Mutating a minibinder against a bacterial EthD domain-containing protein

The target was a bacterial EthD domain-containing protein.

Target sequence: MQTEQTLIKLICHFKRKPGLTLEQFRDYYENHHVKLVLELLPHPIDYRRNYRIDDAKFDPFDQHADGEPDYDVITESWYRREDLEEMAVIAARPEIAGPIVADEEEFMDRSATQLMLFEEYGTKGGVGGFRRLPEDALATR

Starting binder: SNPLSEEEAKIYEEIIKEILELLKELKERGASNEEAKEEVQAFLEEVKEEYPDYPLVVDSVEVAGGRLFKIFFLLSDDDDDN

Structure prediction before any mutation:
Amino acid sequence: MQTEQTLIKLICHFKRKPGLTLEQFRDYYENHHVKLVLELLPHPIDYRRNYRIDDAKFDPFDQHADGEPDYDVITESWYRREDLEEMAVIAARPEIAGPIVADEEEFMDRSATQLMLFEEYGTKGGVGGFRRLPEDALATR
Amino acid sequence: SNPLSEEEAKIYEEIIKEILELLKELKERGASNEEAKEEVQAFLEEVKEEYPDYPLVVDSVEVAGGRLFKIFFLLSDDDDDN
Repeated sequence: MQTEQTLIKLICHFKRKPGLTLEQFRDYYENHHVKLVLELLPHPIDYRRNYRIDDAKFDPFDQHADGEPDYDVITESWYRREDLEEMAVIAARPEIAGPIVADEEEFMDRSATQLMLFEEYGTKGGVGGFRRLPEDALATR
Repeated sequence: SNPLSEEEAKIYEEIIKEILELLKELKERGASNEEAKEEVQAFLEEVKEEYPDYPLVVDSVEVAGGRLFKIFFLLSDDDDDN
């Protein structure tokens, strides 16, 4: 029997393809790439994209925040371990991987992509983040 | 409409199968995370050298192989630390 700590949060950092504005990057991701990913891959429990709003140089506590940001979006998705493993196998199939990679080439700098795995913890009594989406949030098929 | 060609897909599938077999062997042997990373990286370098004329295949395999390594090898470690 698994605990709540068996949910794995997959976090990805992506950077836009040189030449795109942040708005062009966001619009392509939201209007094209998200739809492709959800069409081709098993759905996560929740799937969120967090886009950089403007210059990421503002940090009143960091006197050295003057370089280019390392990413333009942080995506979050949640899976049970078994579902994440299944998603990874499916994502590796050439008829799945090929279209996804090709679409990424249209708007991402793929050399800057980072994929990271996390276990998420929340404060007791607080919101604690999402543990699952409502079913209707994923019923766009 | 942008999938790998039939030839490319066959090459890709064989390489992914080899990566999955390598990951299985590494887990069965009890390889450390660092040892497994080095062996997967070495395998991917061999792929790059063997298929210089298939850059889309090589790039696709490197991305998929790295993700498979992270998910299968690191994640499937049961968390039984004290």

All structures here were modeled rather than measured, so every effect on binding is a prediction.

The first variant, D59K/L68F/D77K, changed two residues in the binder's third helix and one in the following loop. The starting binder had no reliable docked position, so their original contacts were unknown. The variant brought no predicted gain or loss. It too failed to settle on the target, and the starting sequence remained the baseline.

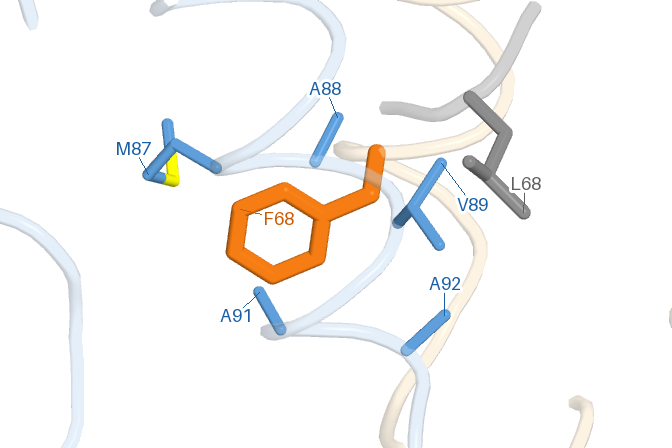
L68F near target Met87, Ala88, Val89, Ala91 and Ala92, with the old side chain gray, the new one orange and target residues blue. The close-ups each come from a single predicted structure, whose polar contacts are dashed; the text goes by what most predictions agree on, which may be fewer bonds.

E13R reversed a charge in the binder's first helix, where Glu13 had no assignable partner. It appeared neutral in the prediction, and the placement stayed uncertain.

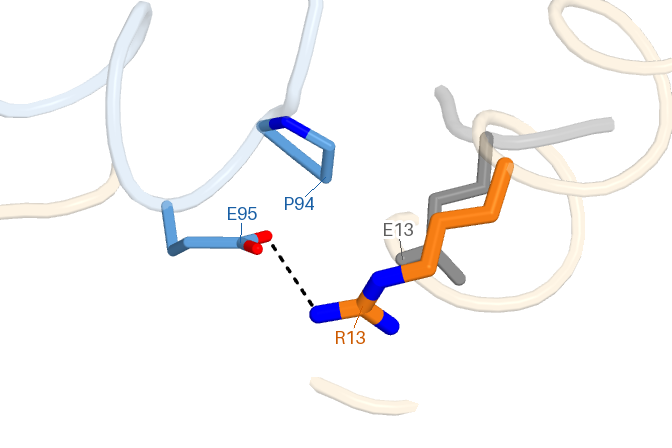
E13R beside target Pro94 and Glu95.

D59W/L68Y put aromatics at two third-helix positions whose contacts were unknown. This binder was expected to bind less tightly than the baseline. No dependable complex emerged to show why.

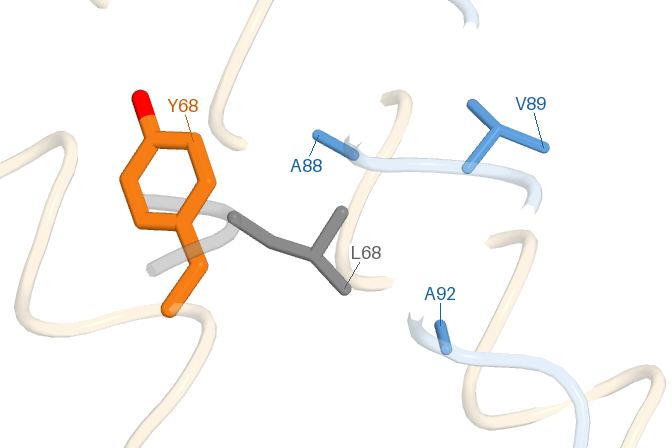
L68Y with target Ala88, Val89 and Ala92.

D59S replaced the binder's Asp59, still without a defined partner, with a small neutral residue. The predicted grip was about as before. Removing this charge alone did not settle the binder.

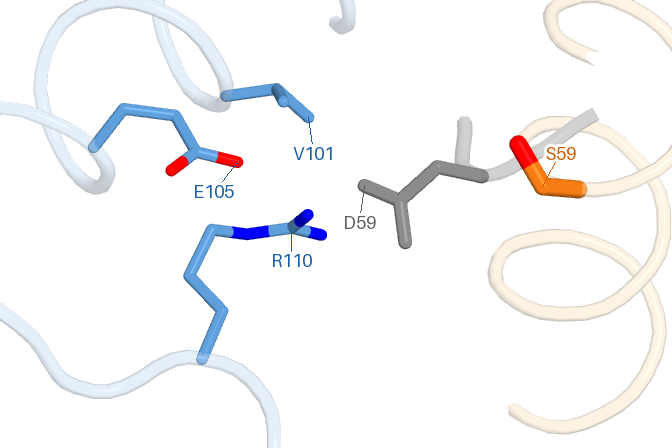
D59S near target Val101, Glu105 and Arg110.

Y12D/I71M/D79N altered the binder's first helix, third helix and tail, none yet reliably placed. The variant was predicted to bind worse and was dropped. Without a clear docking, no single mutation could be blamed.

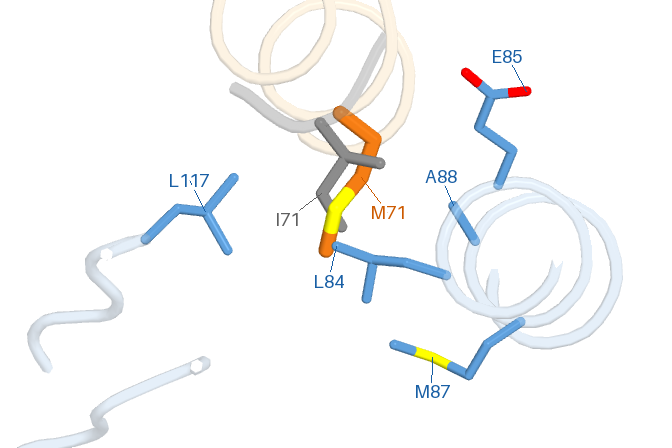
I71M among target Leu84, Glu85, Met87, Ala88 and Leu117.

A64E introduced a charge into the binder's third helix, at an alanine with no established contact. It appeared to compromise modeled binding, and there was no trustworthy interface to explain the loss.

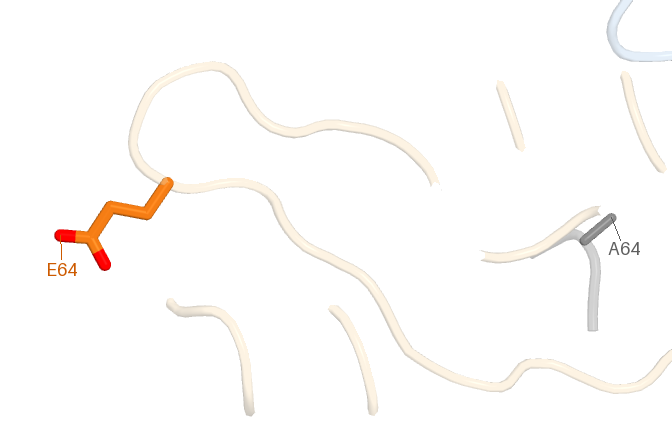
A64E, with the old binder laid onto the new pose and no target residue close enough to draw.

L56Y/L75R replaced two binder leucines of unknown role, one in the third helix and one in the loop beyond it. Tighter binding was predicted, and this became the baseline. The binder now had a defined position, with Tyr56 grazing target Val101 and Glu105, and Arg75 lying against target Arg81. A glancing contact and two neighboring positive charges hardly explained the gain, and neither mutation could be credited alone.

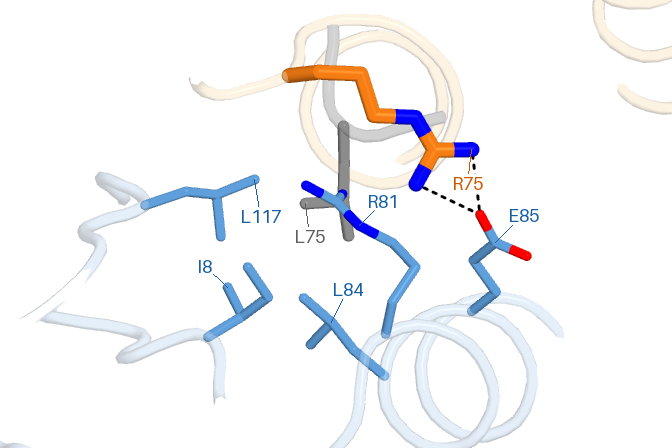
L75R with target Ile8, Arg81, Leu84, Glu85 and Leu117.

V63S/R67L/K70L reworked the third helix. Binder Val63 had brushed target Arg110, Arg67 had rested on target Leu115, and Lys70 had hydrogen-bonded to the backbone of that leucine. The predicted grip tightened, and all three were carried forward. Ser63 hydrogen-bonded to target Arg110, Leu67 packed against target Met87, Ala88 and Leu115, and Leu70 against target Leu115 and Leu117. Elsewhere, binder Pro3, Leu4 and Tyr12 gained contacts with target Pro99, Pro94 and Ala97, respectively. Leucines probably suited this nonpolar patch better than charged side chains, whose burial costs them their water, though Ser63 may also have contributed.

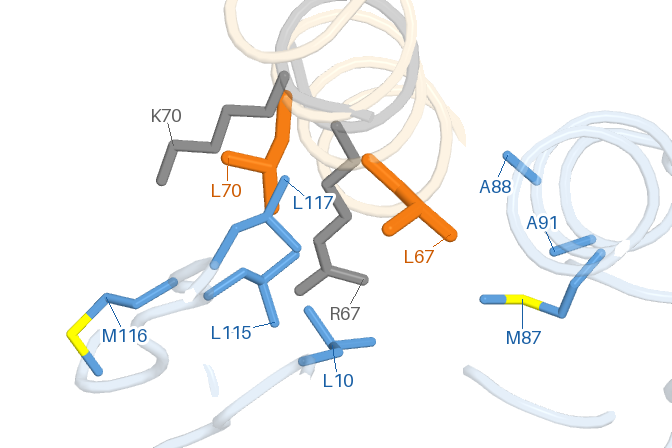
R67L/K70L with target Leu10, Met87, Ala88, Ala91, Leu115, Met116 and Leu117.

A9R/I16F/D77S came next. In the binder's first helix, Ala9 had sat against target Pro94 and Ile16 had just reached target Ala92, while Asp77 in the tail had skimmed target Arg81. The variant was predicted to bind far worse and was discarded. The defined docking vanished. Larger side chains at 9 and 16 may have crowded a close fit, but the three effects were not separated.

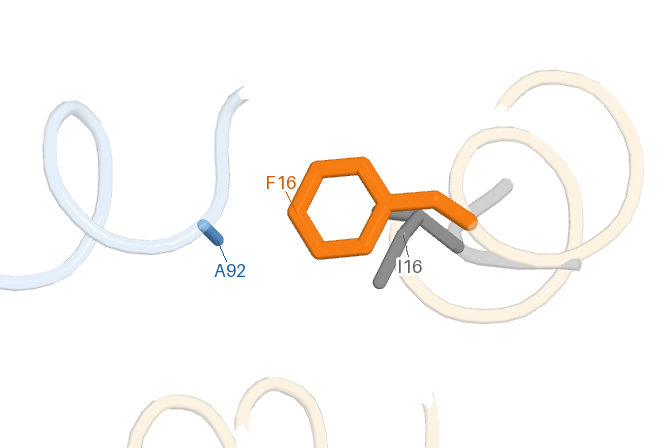
I16F beside target Ala92.

P3V/Y12Q/D59W changed three contacting residues. Binder Pro3 had lain on target Gly98 and Pro99. Tyr12 had packed against target Ala92, Pro94 and Ala97 and hydrogen-bonded to the Ala92 backbone. Asp59 had sat near target Glu105, with a backbone hydrogen bond to target Arg110. The mutations appeared to damage predicted binding severely, leaving no reliable complex. Losing the tyrosine's packing was a plausible cause, though either of the other changes could have mattered.

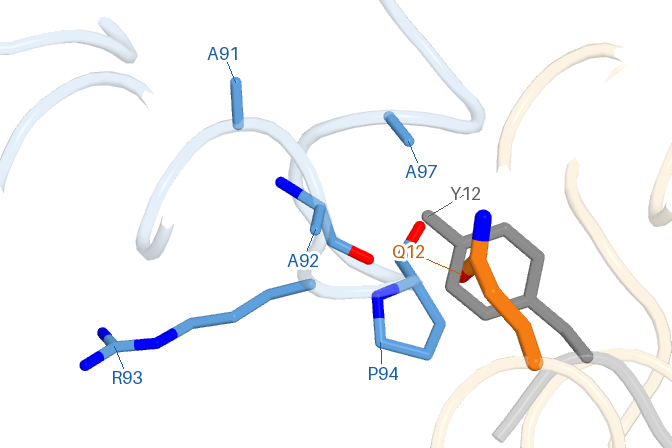
Y12Q with target Ala91, Ala92, Arg93, Pro94 and Ala97.

D59K was then tested alone, at the binder aspartate that faced the like charge of target Glu105. The binder was expected to hold more tightly and became the baseline. Lys59 packed against Glu105 and formed a salt bridge with it, keeping the backbone hydrogen bond to target Arg110. Repulsion had presumably become attraction. The same mutation had brought no gain in the first variant, perhaps because that binder never settled where the charges could pair.

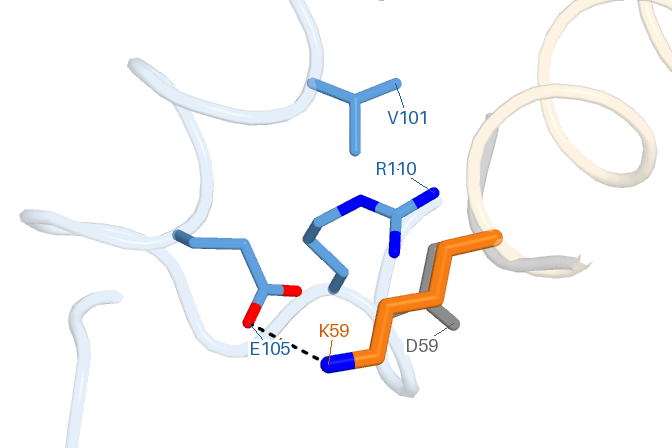
D59K with target Val101, Glu105 and Arg110.

L4P/Y12L/L70M replaced binder Leu4, which touched target Pro94 and Gly98, Tyr12, in its niche by target Ala92, and Leu70, which covered target Leu115 and Leu117. The predicted grip loosened greatly, and the binder lost its defined placement. Leucine cannot supply tyrosine's hydrogen bond or flat ring, so keeping the positions nonpolar may not have been enough, although no mutation was isolated.

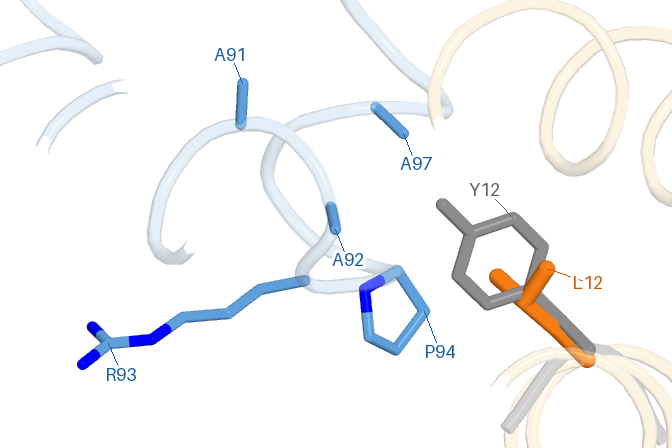
Y12L near target Ala92, Pro94 and Ala97, with the variant laid onto the earlier design's pose.

Y12N/Y56L removed two binder tyrosines, Tyr12 from target Ala92, Pro94 and Ala97, and Tyr56 from its contact with target Ala102. The variant was predicted to bind far worse and was set aside. Again no credible complex remained. Asparagine was probably too short and polar to replace the ring at 12, but this pair alone could not assign the loss.

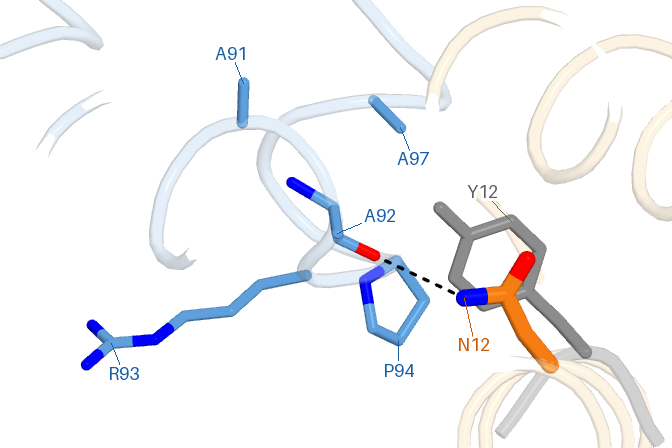
Y12N with target Ala91, Ala92, Arg93, Pro94 and Ala97.

Y56T/R75Y changed binder Tyr56, on target Ala102, and Arg75, which lay on target Leu117 close to the positive Arg81. The pair appeared neutral in the prediction, so the baseline stood. Thr56 made no consistent contact. Tyr75 packed against target Ile8, Arg81 and Leu117 and hydrogen-bonded to Arg81, while binder Asp77 gained packing and a salt bridge with that arginine. Gains in the loop may have offset the contact lost at 56.

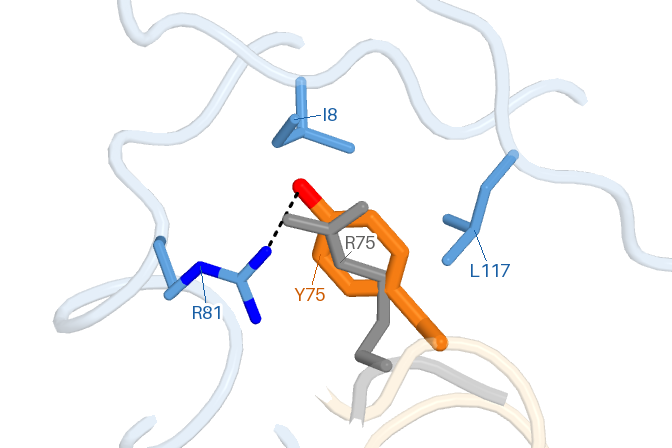
R75Y with target Ile8, Arg81 and Leu117.

E13Y put a ring where binder Glu13 had packed against target Pro94. Much weaker binding was predicted, and it was not kept. Tyr13 still touched Pro94, but binder Leu4 lost its contact with target Gly98. The ring may have disturbed the seating of the binder's N-terminus, though that small change did not fully explain so large a loss.

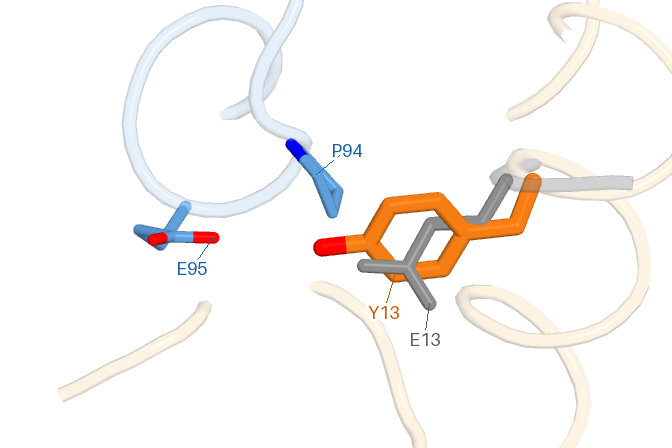
E13Y beside target Pro94 and Glu95.

Y56L on its own restored the binder's original leucine where Tyr56 had touched target Ala102. The predicted grip tightened, and the mutation was kept. Leu56 packed against both Val101 and Ala102 of the target, probably fitting this nonpolar spot better than the larger tyrosine or the short threonine. The result also pointed to Y12N as the damaging half of Y12N/Y56L.

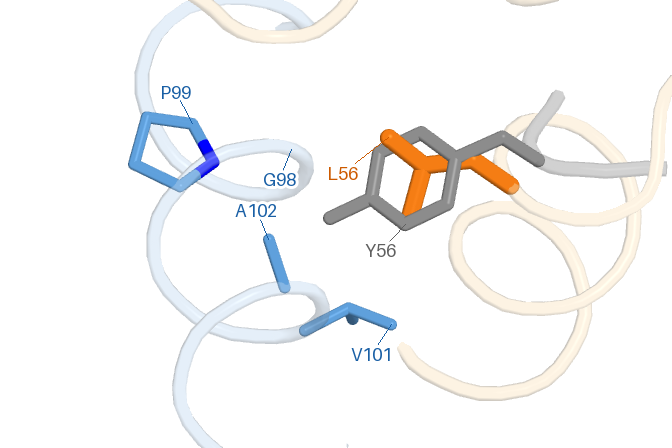
Y56L with target Gly98, Pro99, Val101 and Ala102.

That variant was the best overall. It differed from the start by D59K/V63S/R67L/K70L/L75R, had a confidently modeled interface and was predicted to bind far better.

Final binder: SNPLSEEEAKIYEEIIKEILELLKELKERGASNEEAKEEVQAFLEEVKEEYPDYPLVVKSVESAGGLLFLIFFLRSDDDDDN

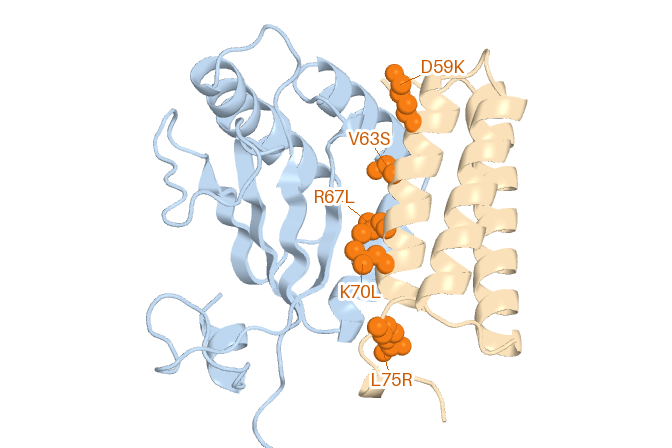
The final complex, with the target pale blue, the binder pale orange and side chains that differ from the start as orange spheres.

The predictions favored a largely nonpolar third helix laid across the target's helical surface and neighboring strand. Binder Leu67 covered target Met87 and Ala88, Leu70 covered target Leu115 and Leu117, and Leu56 fitted target Val101 and Ala102. Binder Ala64, Leu68, Ile71 and Phe72 extended the packing along target Leu84, Glu85, Ala88, Val89 and Ala92. A second patch, around target Pro94 to Pro99, took binder Pro3, Leu4, Ala9, Glu13 and Tyr12, whose ring and hydrogen bond to the target's Ala92 backbone looked particularly worth keeping.

At the edges, the models favored lysine at binder position 59, opposite target Glu105. Binder Asp79 paired with target Arg81, though Arg75 remained near that like charge and its replacement by tyrosine was never tested alone. The predictions argued against an acid at binder position 59 or 64 and tyrosine at 13. Less directly, since these came in combinations, they argued against replacing Tyr12, enlarging residues 9 and 16, or leaving charged side chains at 67 and 70.